# Nanobody substitutions against a Limnothrix DUF5615 protein

The target was a DUF5615 domain-containing protein from Limnothrix. Its site comprised two helical stretches and their adjoining loops.

Target sequence: MLLTPPQPVSQPRLGFYLDDSLDPAVSAALRGYGVRATRPTEVKLQNQSDATQLLFAHRHQLVFVTAEVTLVKFAGSQKDHGGVVYSPLALPIGRIVRQLLLLYETFQPTELAGKIEILS

Starting nanobody: QVQLVESGGGLVQAGGSLRLSCAASGSISFLGSMGWYRQAPGKERELVAAIYGNGRTNYADSVKGRFTISRDNAKNTVYLQMNSLKPEDTAVYYCNFEAINLDDDYVSTTDYWGKGTPVTVSS

Structure prediction before any mutation:
């Protein structure tokens, strides 16, 4: 049974937008646990600019996840985003999933807005 | 390695209620989801309700407000409470467990299915 913390009914939980640099299995695992996870092809953004995808994630309160340093640099210059998570290319896929689940359990969306987190 | 055993199906009058149970044997990870699908004759199998590892639930539009999924982790059992039953709910109901296999180097899913339990709603 799950009586962890009090649960504000109106507060959204952290969700993730995982760009095409991430293995699709990452989003599948997050969704299997019940975490919102979206990929570009599911919302027809796979051929759109970094700016368009970052804006979409922000509007839907999704933290942007990428393995591409260029996206991270672009987000740094934007500052008006819902949060970005950088996943270095060398990280094992299971580590990526565990790190994202840890963020989910640790942070609310407002706490990651405008910030860049680096997975390790 | 997981076995799913459904029970609680049968014949019921329209407006009535049934409670389906699905007991899982073997190791159940909280990273997976459990749920119910149904298949009426001549139709494709469709999701009815799911409950995820974090407790979030999801329902087909056609059953929202009438059906409730719940889980008893101590018994590794998921339930589907079906109220206000209609003839269009007539189908074979299948329990599903989508296991998430998580290792540092590997992420995969495995679907386990029950044999199904028939539900008939007569007018």
């Amino acid at each position: 049974m799950l009586l962890t913390p009090p649960q504000p009914v109106s507060q959204p939980r952290l969700g993730f937008y995982l760009d095409d640099s991430l293995d699709p299995a990452v989003s599948a695992a997050l969704r299997g646990y019940g975490v919102r996870a979206t990929r570009p092809t599911e919302v027809k953004l796979q051929n759109q600019s970094d700016a368009t995808q970052l804006l979409f994630a922000h509007r839907h309160q999704l933290v942007f996840v990428t393995a591409e340093v260029t996206l991270v640099k672009f987000a740094g210059s934007q500052k008006d985003h819902g949060g970005v998570v950088y996943s270095p290319l060398a990280l094992p896929i299971g580590r990526i999933v565990r790190q994202l689940l840890l963020l989910y359990e640790t942070f609310q969306p407002t706490e990651l807005a405008g910030k860049i987190e680096i997975l390790s | 390695q997981v076995q799913l055993v459904e029970s609680g199906g049968g014949l019921v009058q329209a407006g009535g209620s049934l409670r389906l149970s699905c007991a899982a044997s073997g190791s159940i990870s909280f990273l997976g989801s459990m749920g119910w699908y149904r298949q009426a004759p001549g139709k494709e199998r469709e999701l009815v309700a799911a409950i995820y590892g974090n407790g979030r639930t999801n329902y087909a539009d056609s059953v929202k407000g009438r059906f409730t999924i719940s889980r008893d982790n101590a018994k590794n059992t998921v339930y589907l409470q079906m109220n206000s039953l209609k003839p269009e709910d007539t189908a074979v109901y299948y329990c599903n467990f989508e296991a998430i296999n998580l290792d540092d180097d590997y992420v995969s899913t495995t679907d386990y299915w029950g044999k199904g339990t028939p539900v008939t709603v007569s007018s």

All structures and binding effects described here were computed predictions rather than measurements. Numbering runs sequentially along each chain, not by an antibody scheme. Each variant was made from the template, the best design up to that point.

## L102K

Leu102 in CDR3 rested against target Gly94, Val97 and Arg98. The predicted verdict on L102K was detrimental. The variant could not be placed reliably, perhaps because a charged lysine suited this helix face less well than a hydrophobic leucine.

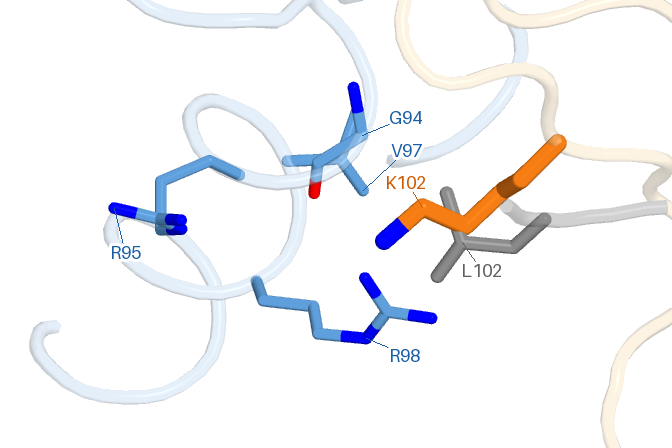
L102K laid onto the template's pose near target Gly94, Val97 and Arg98, with the old side chain gray, the new one orange and target residues blue. Only one of the repeated predictions is pictured each time, with dashes for its possible hydrogen bonds; the text counts only contacts that most of the models share.

## F30L and G53S

Phe30 in CDR1 grazed target Tyr33, while Gly53 in CDR2 made a backbone-to-backbone hydrogen bond with it. Following F30L and G53S, predicted binding was reduced. No dependable pose emerged, and neither substitution could be blamed individually.

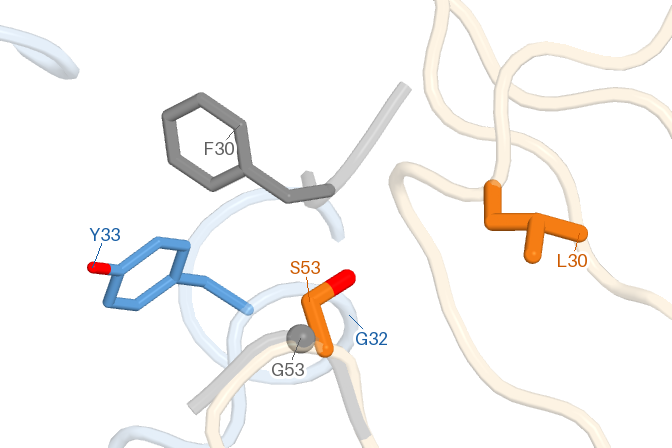
F30L and G53S beside target Gly32 and Tyr33.

## N54K

Asn54 in CDR2 lay against target Tyr33 and Gly34, hydrogen-bonding to both backbones and to target Tyr104. Relative to the template, N54K was predicted to impair binding. Its pose was uncertain, but lysine, longer and lacking a side-chain acceptor, probably could not reproduce the amide's bonds.

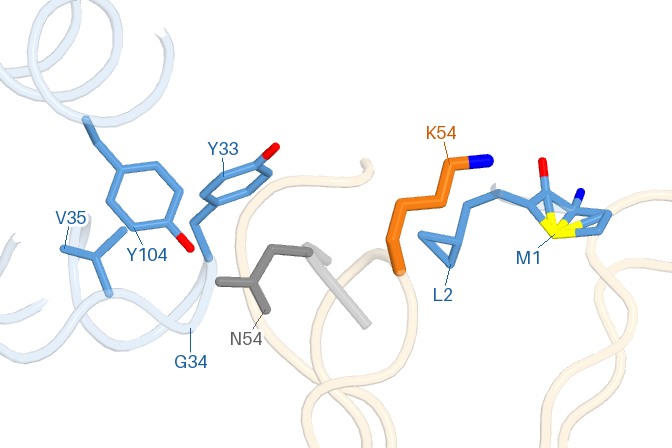
N54K laid onto the template's pose near target Tyr33, Gly34 and Tyr104.

## V107W

Val107 in CDR3 contacted target Ile93. The V107W variant was judged detrimental to modelled binding. It had no trustworthy pose, possibly because the indole ring was too bulky for this spot.

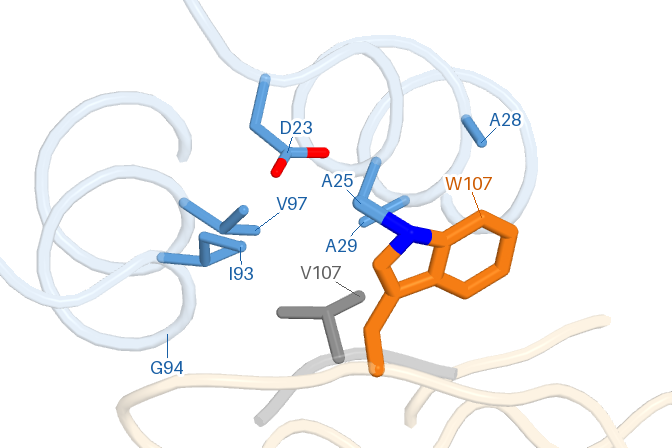
V107W near target Ala25, Ala29, Ile93 and Val97.

## F30Y

Binder Phe30, in marginal contact with target Tyr33, became tyrosine. Following F30Y, predicted binding was essentially unaltered, and the starting design remained the template. The new ring also only brushed Tyr33, suggesting a peripheral position, while binder Val107 gained contact with target Val97.

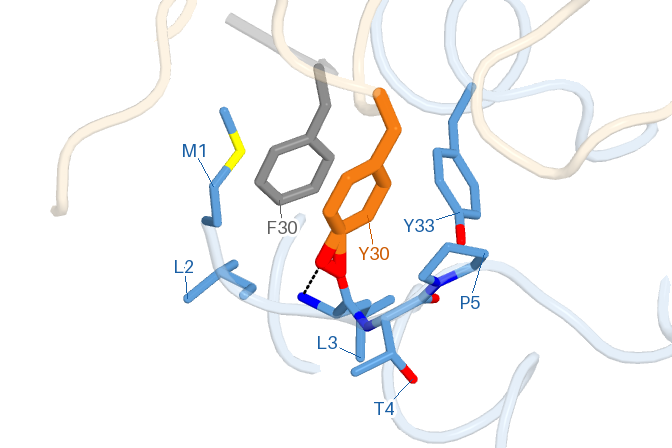
F30Y near target Tyr33 and Met1 through Pro5.

## R56S

Arg56 in CDR2 hydrogen-bonded to the backbone of target Gly34. R56S was predicted to benefit binding and became the new template. Serine lost that bond and scarcely reached Gly34, so the contacts did not explain the gain. Holding a long, flexible arginine in place may have cost more than its bond returned.

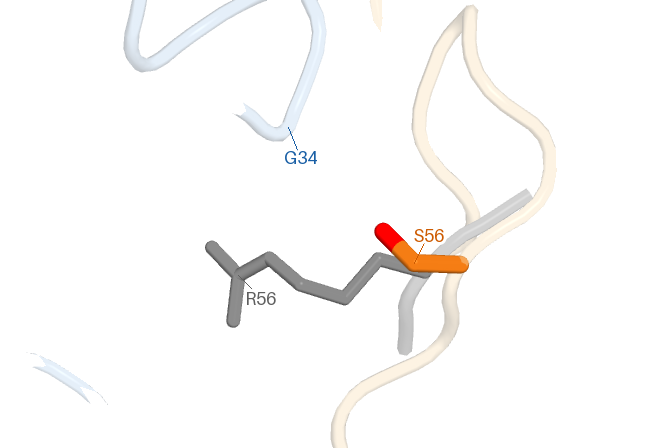
R56S beside target Gly34.

## L31Y

Leu31 in CDR1 leaned on target Tyr33. The computed verdict on L31Y was unfavorable. No reliable pose was found; the larger, more rigid tyrosine may have fitted poorly against the target's ring.

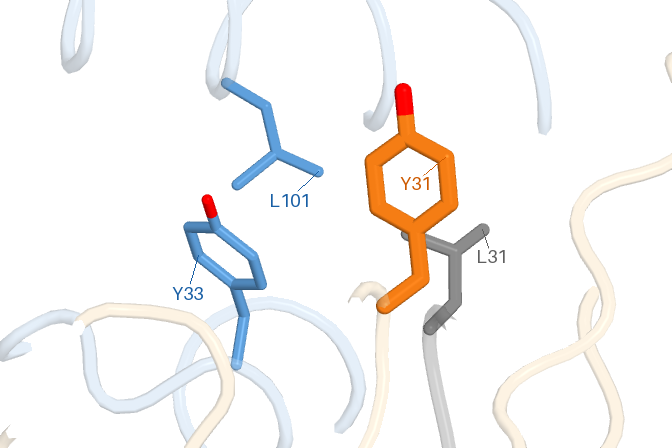
L31Y near target Tyr33 and Leu101.

## V107I

In this template, binder Val107 touched target Ala25 and Ile93. Following V107I, predicted binding was about the same, so valine stayed.

Isoleucine additionally reached target Ala29, and the pose shifted. Binder Asn54 gained packing against target Tyr104, and binder Asp104 against target Pro92. Target Gly94 lost contact with binder Leu102, and its backbone bond passed from binder Asp104 to Asp103. These gains and losses may have cancelled.

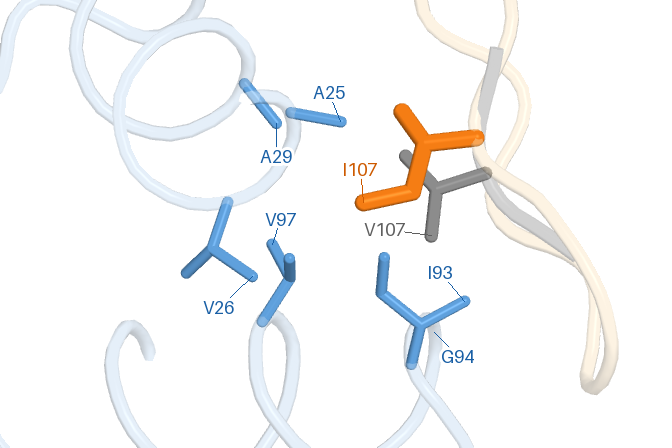
V107I near target Ala25, Ala29, Ile93 and Gly94.

## E98R and D103H

In CDR3, Glu98 had no persistent target contact, and Asp103 only skimmed target Gly94 and Arg98. Together, E98R and D103H were predicted to improve on the template's binding, and both were carried forward.

Binder Arg98 likewise made no lasting contact, but His103 took over the backbone bond to target Gly94 from binder Asp104. Binder Asn54 gained packing against target Tyr104, while binder Leu102 and Val107 lost target Gly94 and Ile93, respectively. A reseated CDR3 may have helped, though neither substitution was tested alone.

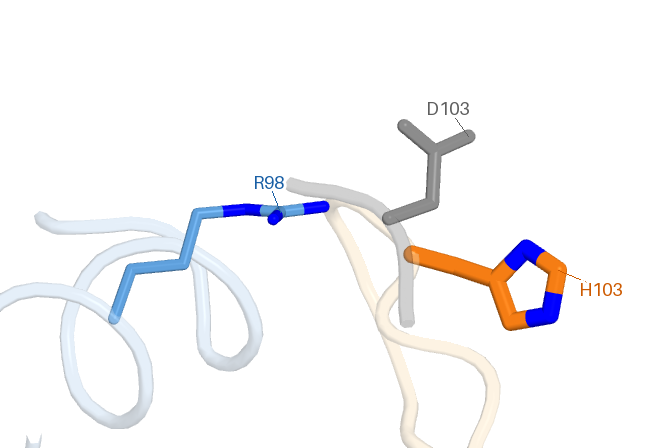
D103H beside target Arg98.

## S29E

Ser29 in CDR1 made no consistent contact with the target. The predicted verdict on S29E was beneficial, and it joined the template. Glutamate made none either, leaving the gain unexplained by contacts.

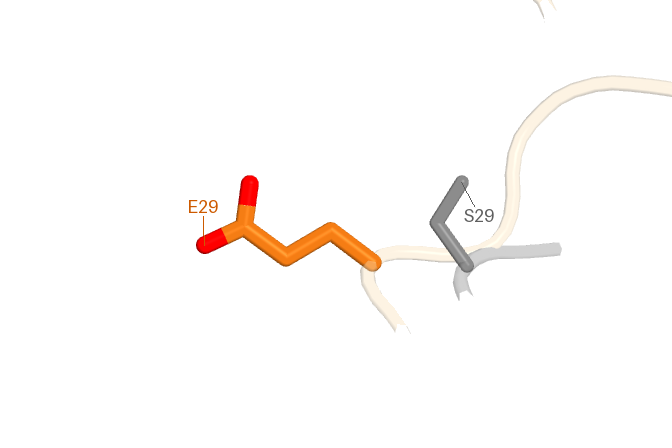
S29E, with no target residue close enough to be drawn.

## N54F

Binder Asn54 now both packed against and hydrogen-bonded to target Tyr33, Gly34 and Tyr104. Following N54F, predicted binding was reduced.

Phenylalanine touched target Tyr33, Leu101, Tyr104 and Glu105 but formed no hydrogen bonds. Target Tyr33 lost its contact with binder Leu31 and its bond to binder Gly53, and binder Ile100 traded target Ala29 for Tyr33. Binder Tyr52 reached target Gly32, and binder Leu102 gained a backbone bond to target Arg98. These additions apparently could not replace the polar network.

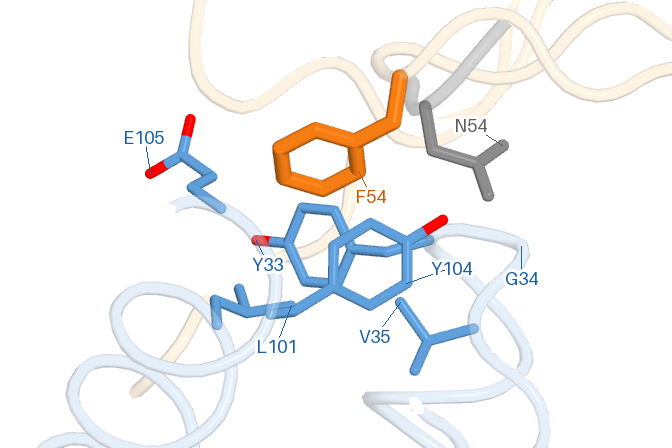
N54F among target Tyr33, Leu101, Tyr104 and Glu105.

## G53S and S56T

Binder Gly53 shared a backbone bond with target Tyr33, and binder Ser56 lightly touched target Gly34. Relative to the template, G53S with S56T was expected to weaken binding.

Ser53 lost the bond, Thr56 remained marginal, and binder Leu102 gained a backbone bond to target Arg98. Both variants containing G53S fared worse, suggesting that glycine permitted a useful backbone conformation, although neither isolated it.

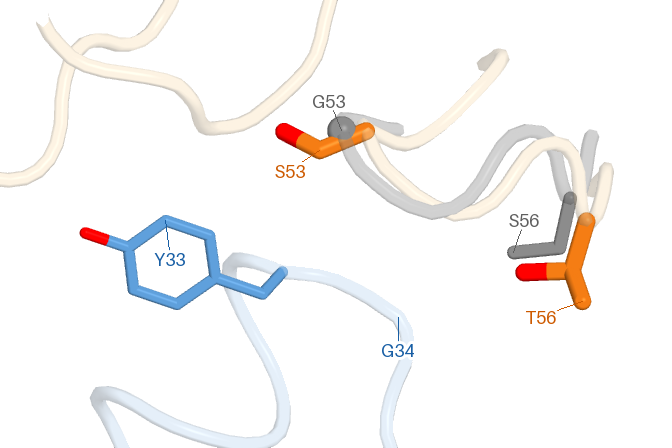
G53S and S56T beside target Tyr33 and Gly34.

## V107H

Binder Val107 now sat against target Ala25 and Ala29. The computed verdict on V107H was strongly detrimental. The variant could not be positioned with confidence. A polar ring probably suited these methyl side chains poorly, and the tryptophan result also argued against rings here.

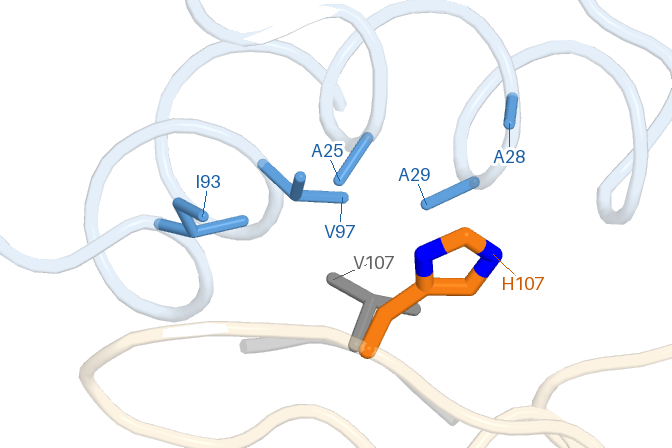
V107H near target Ala25, Ala29 and Ile93.

## Y106L

Tyr106 in CDR3 made only glancing contact with target Ile93. Following Y106L, predicted binding was little changed, and the template was kept. Leucine stayed equally marginal, although binder Val107 regained Ile93, so the side chain at 106 probably contributed little.

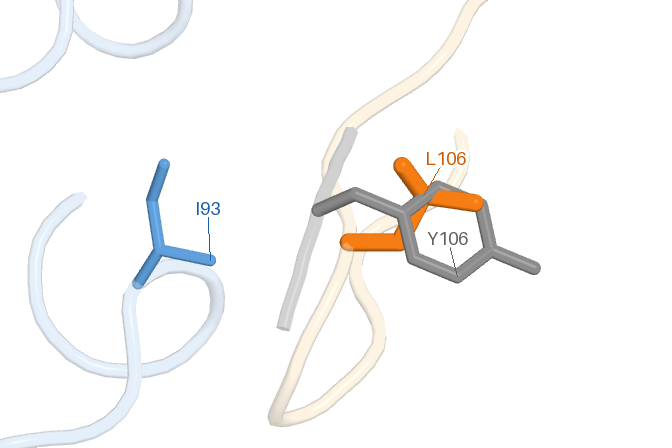
Y106L beside target Ile93.

## V107I on the template carrying S29E

Binder Val107 contacted target Ala25 and Ala29 but, unlike in the earlier V107I test, not Ile93. Relative to this template, V107I was predicted to benefit binding and was adopted. Isoleucine kept both alanine contacts and reached Ile93. Its extra carbon plausibly bridged the hydrophobic patch, with a benefit that seemed to depend on the intervening substitutions.

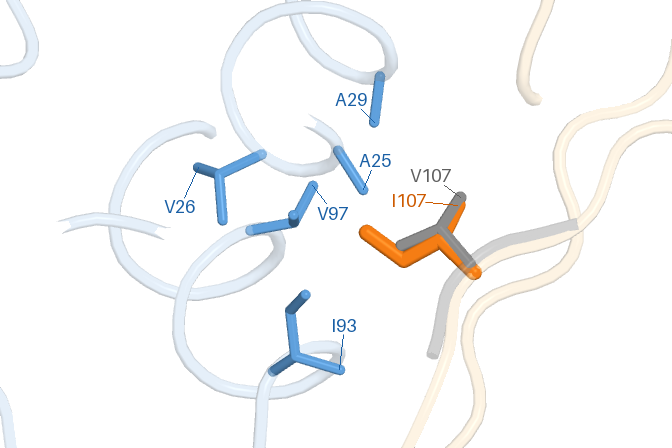
V107I near target Ala25, Ala29, Ile93 and Val97.

## S29E, R56S, E98R, D103H and V107I combined

The best design carried these five substitutions. It was predicted to bind far better than the starting nanobody, with a confidently modelled interface.

Final nanobody: QVQLVESGGGLVQAGGSLRLSCAASGSIEFLGSMGWYRQAPGKERELVAAIYGNGSTNYADSVKGRFTISRDNAKNTVYLQMNSLKPEDTAVYYCNFRAINLHDDYISTTDYWGKGTPVTVSS

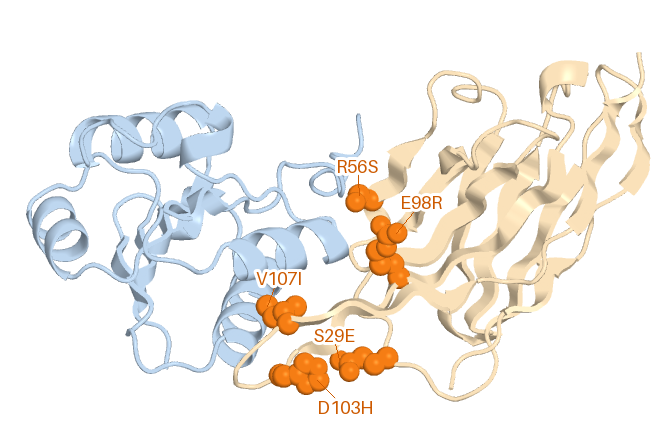
The final complex, with the target pale blue, the binder pale orange and side chains that differ from the start as orange spheres.

Around target Tyr33, Gly34 and Tyr104, the predictions favored a compact, hydrogen-bonding CDR2: asparagine at binder position 54 and probably glycine at 53, flanked by packing from binder Leu31 and Tyr52. Small serine was preferred to arginine at 56.

Along the helices, they favored aliphatic side chains in CDR3: Ile100 against target Ala29 and Gly32, Leu102 against target Gly94, Val97 and Arg98, and Ile107 across target Ala25, Ala29 and Ile93. Binder His103 and Asp104 added backbone bonds to target Gly94 and Ile93, respectively.

The predictions disfavored lysine at binder positions 54 and 102, and the aromatic replacements tried at 31, 54 and 107, especially histidine at 107.